Tuning a minibinder against a DUF4314 protein

The target was a DUF4314 domain-containing protein from Bacillota.

Target sequence: MTNNFPNSKIVERLRKRYPEGCRVKLIQMDDIMAPPAGTCGTVSYVDDIGSIHVNWDTGSTLAIVYGVDSCMRIKEE

Starting minibinder: QRRRREALRRALERLRELAERVARGARFSAEERRRLREERERLIRALREAGLELAATRIARWYGSDEIPEEAREPYREIIERAARKLARILQ

Modelled complex:
């Protein structure tokens, strides 16, 4: 099955882990327009299909797609 | 089956509209972004159910963004138009 959307429980968990204002670092995004791995950004919101929308410090707004791309939370200094 | 076909037809219409907006570099207003959030989920579901995983993924990354950088405009327009052509063939 290639249709692998997160269920509502997973989406709820993602929203708790990645609230608006949360700082993240890009781990992997295989897209020609992706910011470099290691780029930091600020979470805007998590949508109903589990994408994490991020305002990357480079100016990019590419979202982290559930099950395909990855990021990690970072501690603010 | 009839619901699936209707969903694919709506997805095709959305892709064509998106391609036009990307081609002219239009920004999405706050109201448009709210509406697009609901429509994005349906579009991405339809694309994945049609087997268009790469298109679904790339469109999910950009759909509803405030603006598309100039260097990204042409690559994403090509992805959107290719997906639209594939859906059109399925709907024949």

All structures and outcomes described here came from computer models, and none was checked by experiment.

The first trial made the changes T57V/R61I in the binder's third helix. T57 lay against target V65, while R61 touched target M29, formed salt bridges with D31 and D69, and shared a backbone hydrogen bond with A63. The variant was predicted to bind far more weakly, and the starting design remained the reference. No reliable binding arrangement emerged, perhaps because isoleucine cannot pair with the acidic residues that held arginine.

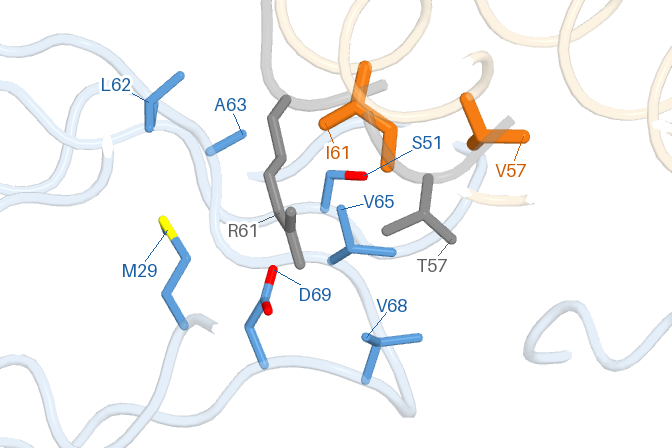
T57V/R61I overlaid on the earlier pose near target M29, V65 and D69, with old side chains gray, new ones orange and target residues blue. Only one of the repeated predictions is pictured each time, with dashes for its possible hydrogen bonds; the description keeps to bonds found in a majority of the models.

Next came E49S/I79V, in the second and fourth helices, where neither original residue held a lasting contact with the target. Predicted binding was greatly improved, and this design became the reference. The new residues also made no consistent contact, but binder D66 gained a hydrogen bond to the backbone of target T61, and binder Y76 met target I32. The benefit may have been indirect and could not be assigned to either change.

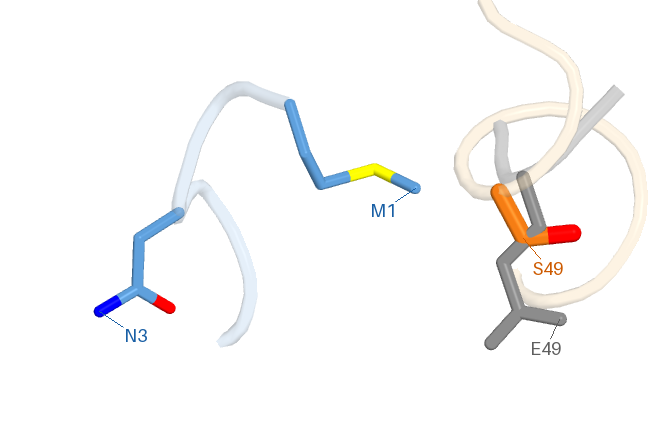
E49S, shown with target M1 and N3.

F28Y/Y63F altered two loop residues that stood clear of the target. This pair came out ahead in the prediction and joined E49S/I79V in the reference. Both positions stayed out of contact, while binder W62 recovered its starting contact with target M33. Adding one hydroxyl and removing another may have subtly adjusted the binder's loops.

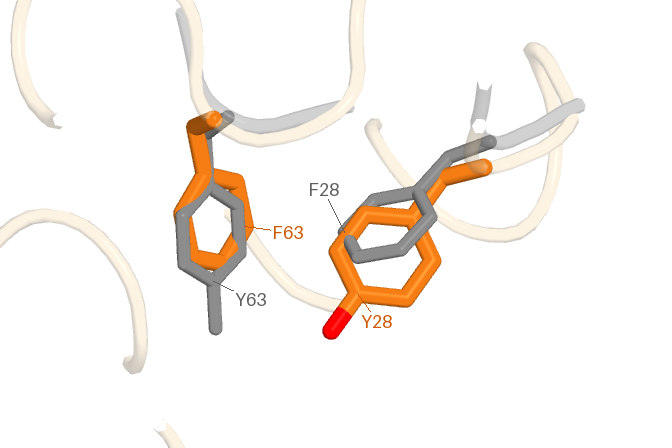
F28Y/Y63F, with no target residue near enough to draw.

Q1S/T57I changed the binder's free first residue and a threonine that now rested on target V68. It underperformed badly in silico and was dropped. I57 still touched target V68, but hydrogen bonds from binder R40 to target S51 and binder D66 to target S60 disappeared. A more hydrophobic residue beside valine looks suitable, yet it may have disturbed the fit of these polar groups.

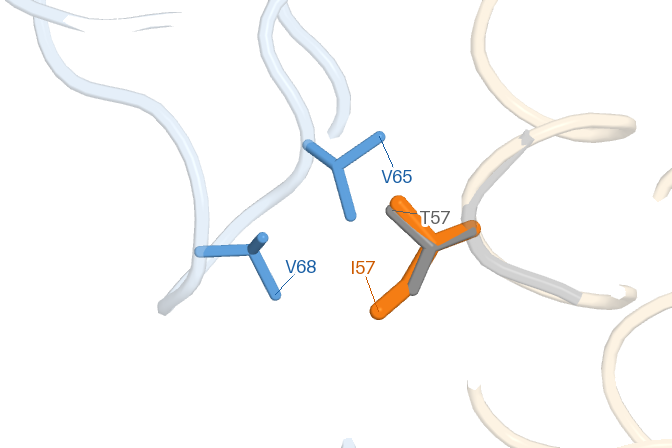
T57I beside target V65 and V68.

R45Y/R61L replaced a second-helix arginine lying against target F5, along with the arginine bridging target D31 and D69, which now also bonded to the D30 backbone. The changes were predicted to diminish binding sharply and were not kept. The model could not place the binder with confidence. Leucine, like isoleucine, offers that acidic patch no charge, although R45Y may also have contributed.

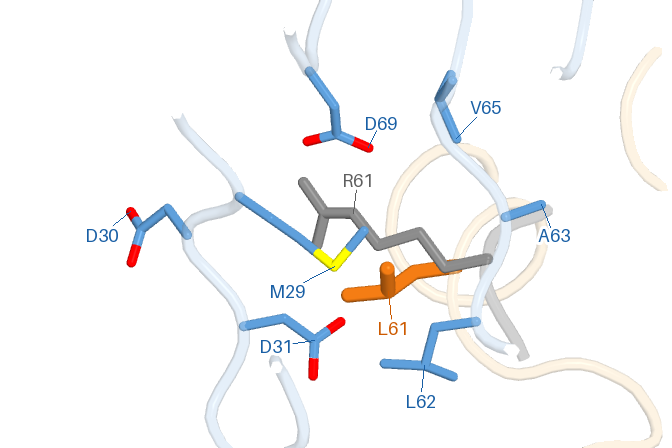
R61L overlaid on the earlier pose, among target M29, D30, D31 and D69.

In the second helix, R37S/R48A shortened arginines that leaned on target Y45 and F5, respectively. The design came out far behind the reference in the prediction. S37 lost its contact, A48 still touched target F5, and binder R40 lost its bond to target S51. Arginine can lay a broad surface against an aromatic ring, which these small residues probably could not match.

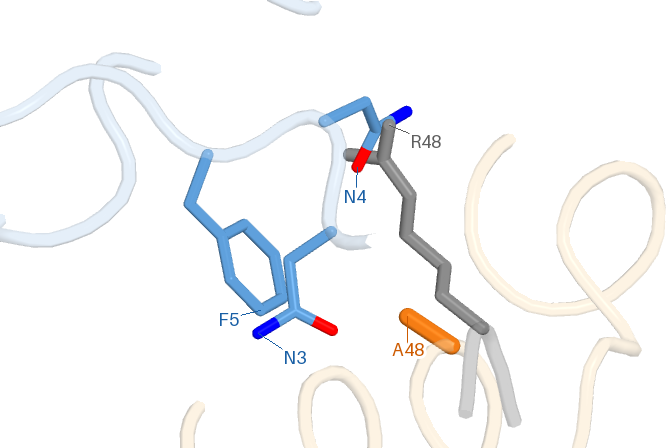
R48A near target N3, N4 and F5.

S65L/E67A concerned the loop after the third helix, where binder S65 grazed target T61 and L62, and binder E67 grazed target M33. Predicted binding was greatly reduced, so the reference stood. L65 only brushed target T61, and A67 made no lasting contact. Such minor differences did not explain the large effect.

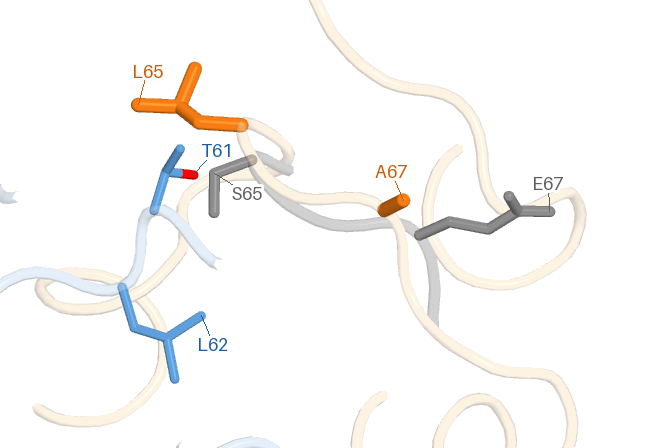
S65L/E67A with target T61 and L62.

E41A/T57Y removed a glutamate that touched target I49 but sat near the similarly charged D48, and enlarged the threonine on target V68. The variant was predicted to bind much more weakly and was set aside. Y57 kept that contact and hydrogen-bonded to target D30, while A41 hardly reached the target. However, binder R58 lost a salt bridge to target D31, and binder D66 its bond to target S60. Making room for the ring may have cost more than any relief of charge repulsion.

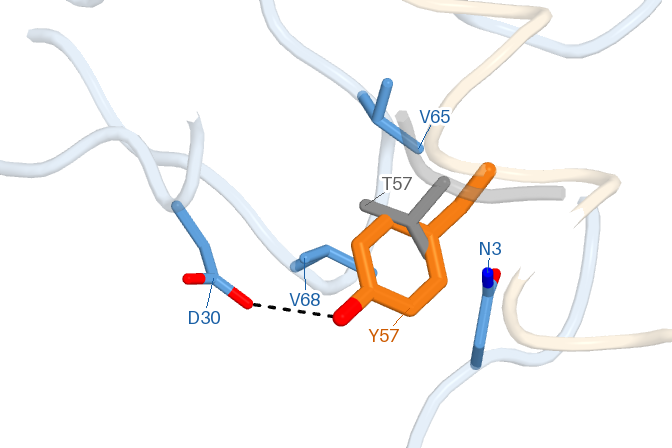
T57Y with target D30, V65 and V68.

R40I/E67D changed the arginine that paired with target D47 and hydrogen-bonded to S51, plus the loop glutamate at the edge of target M33. Against the reference, it underperformed heavily in silico. Neither replacement held a contact, and binder D66 lost its bonds to target S60 and T61. Isoleucine's lack of charge was one likely cause, though the loop change may have unsettled neighboring D66.

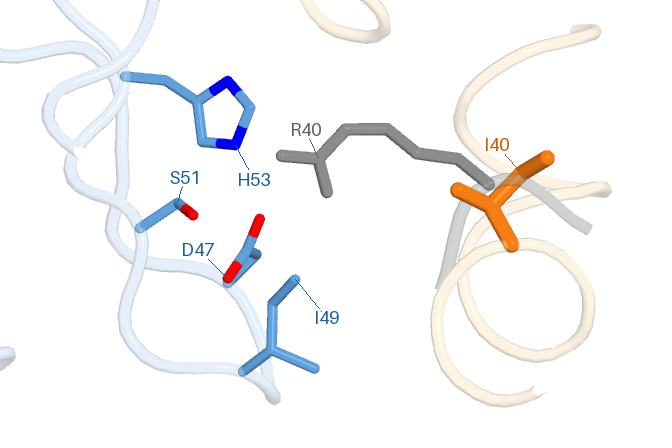
R40I facing target D47, I49, S51 and H53.

In R45E/I68P, the outgoing arginine touched target F5, and the loop isoleucine touched target M33. This pair was predicted to diminish binding greatly and was discarded. E45 only skimmed target N3 and F5, and both P68 and binder W62 were out of contact with target M33. Reduced cover over these two hydrophobic target residues plausibly explained the loss.

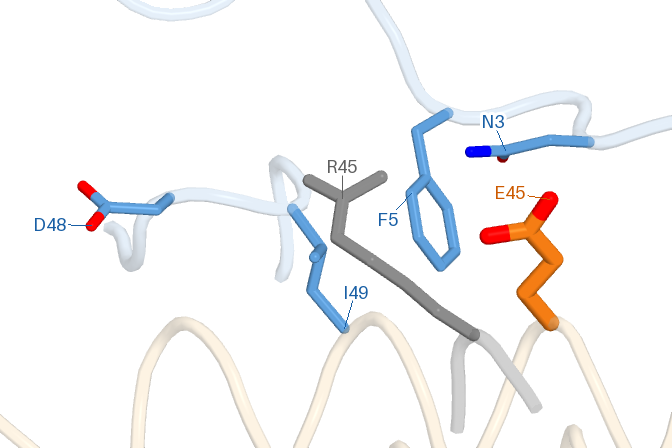
R45E near target N3, F5, D48 and I49.

I44V/D66N made two conservative substitutions. Binder I44 contacted target F5 and I49, while binder D66 hydrogen-bonded to target S60 and T61 and lay against L62. Predicted binding was much reduced, leaving the reference in place. V44 reached target I49 but not F5, and N66 formed none of the hydrogen bonds. Isoleucine's extra carbon and aspartate's charged, hydrogen-bond-accepting tip may both have mattered.

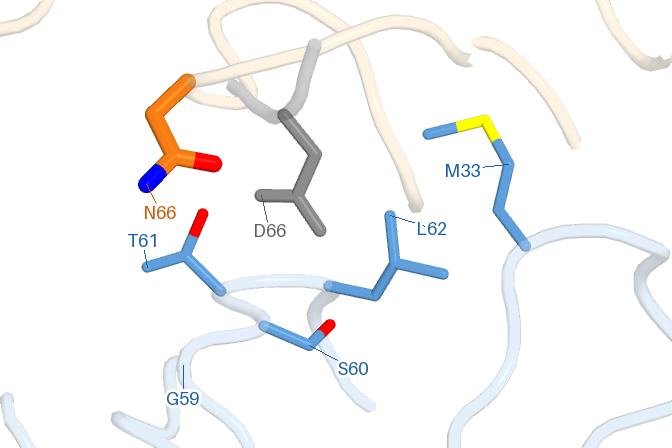
D66N beside target G59, S60, T61 and L62.

I44F/A72I enlarged the residue against target F5 and I49 and the fourth-helix alanine against target I32. The design fell far behind in the prediction and was not retained. It yielded no dependable model of the complex, so crowding at either site was only a possible explanation.

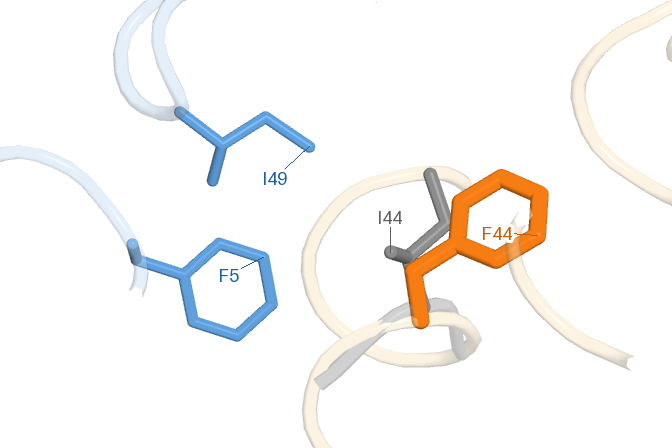
I44F overlaid on the earlier pose beside target F5 and I49.

R45E/R61V again changed the arginines at target F5 and at the acidic D31 and D69. It was predicted to bind far more weakly than the reference, and its position on the target was uncertain. Because R45E had earlier allowed a defined complex, suspicion fell mainly on R61V and its inability to form salt bridges.

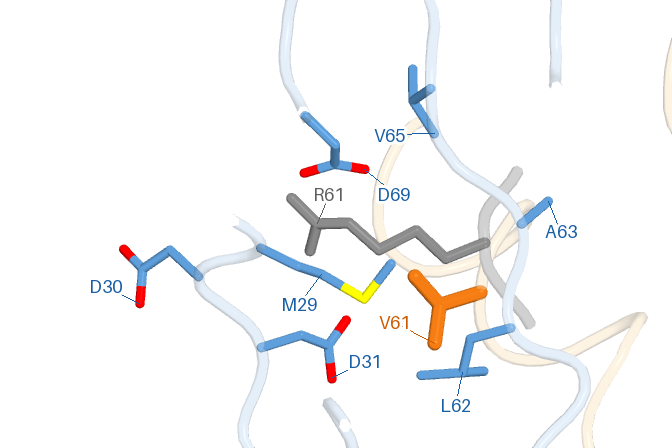
R61V overlaid on the earlier pose, with target M29, D31 and D69.

R48A/R61Y trimmed another arginine touching target F5 and put an aromatic residue in place of the one bridging target D31 and D69. This design also underperformed severely in silico and was dropped. No trustworthy complex was found, although one had been with R37S/R48A. Tyrosine's length and hydroxyl apparently could not substitute for a positive charge.

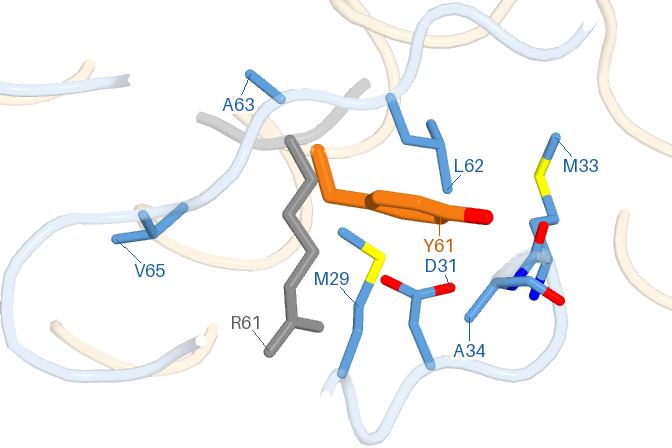
R61Y overlaid on the earlier pose near target M29, D31 and M33.

S65P/E71L changed a loop serine in light contact with target T61 and L62 and a fourth-helix glutamate just reaching target I32. Predicted binding was sharply reduced, and the reference was kept. The binder shifted, bringing P65 onto target Y45 and parting binder I44 from target I49, while L71 made no lasting contact. Proline's rigid backbone may have reshaped the loop.

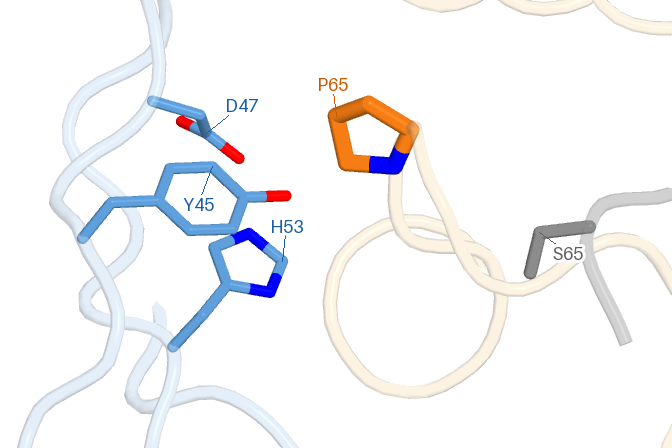
S65P with the old binder overlaid on the new pose, near target Y45, D47 and H53.

R45F/I68F introduced phenylalanines for the arginine on target F5 and the loop isoleucine on target M33. The variant came out far behind in the prediction and was rejected. Binder F45 still met target F5, but binder F68 and W62 both missed target M33, and binder R58 lost its salt bridge to target D31. As with proline, the shape at position 68 seemed a poor substitute for isoleucine.

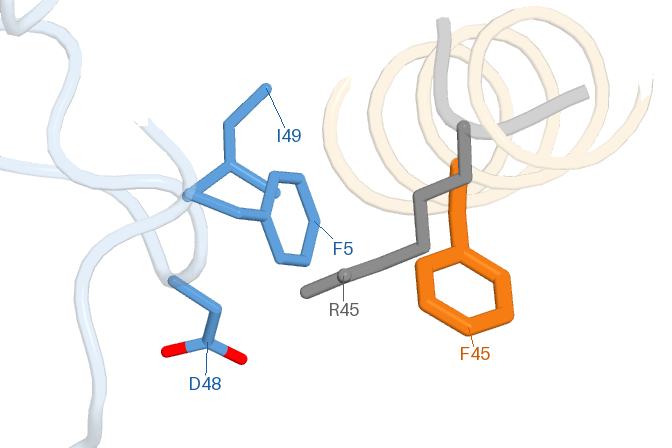
R45F beside target F5, D48 and I49.

The best design overall came from the third trial and carried F28Y/E49S/Y63F/I79V. It had a confidently modelled interface and was predicted to bind much more tightly than the starting design.

Final sequence: QRRRREALRRALERLRELAERVARGARYSAEERRRLREERERLIRALRSAGLELAATRIARWFGSDEIPEEAREPYREVIERAARKLARILQ

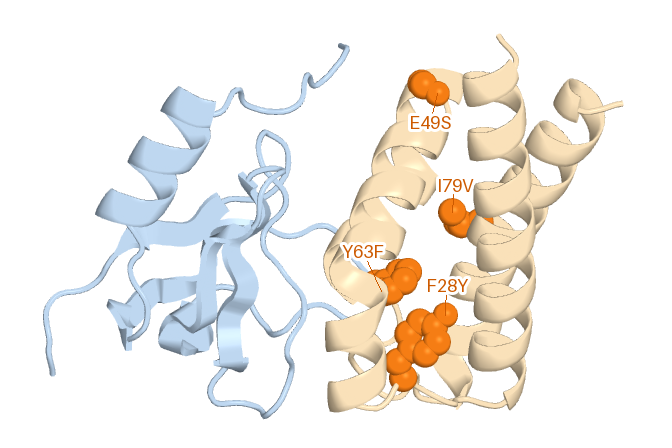
The final complex, with the target pale blue, the binder pale orange and side chains differing from the start as orange spheres.

Since changes always came in pairs, the preferences at single positions are inferences. The predictions most clearly favor arginine at binder position 61, facing target D31 and D69, as every variant replacing it lacked a reliable complex. They also favor binder R40 against target D47 and S51, binder R58 against target D31, and aspartate at binder position 66 to accept hydrogen bonds from target S60 and T61.

The target's hydrophobic residues appear to need closely fitted partners. In the models, target F5 and I49 took binder I44, with R45 and R48 also covering F5. Target Y45 took binder R37, and target V68 took the small binder T57. Target I32 and M33 were covered by binder W62, I68, A72 and Y76. The predictions argue against removing these charges, adding bulk at binder positions 44, 57 or 72, or altering the loop from 65 to 68. They favor preserving this interface and making modest changes at positions outside direct contact.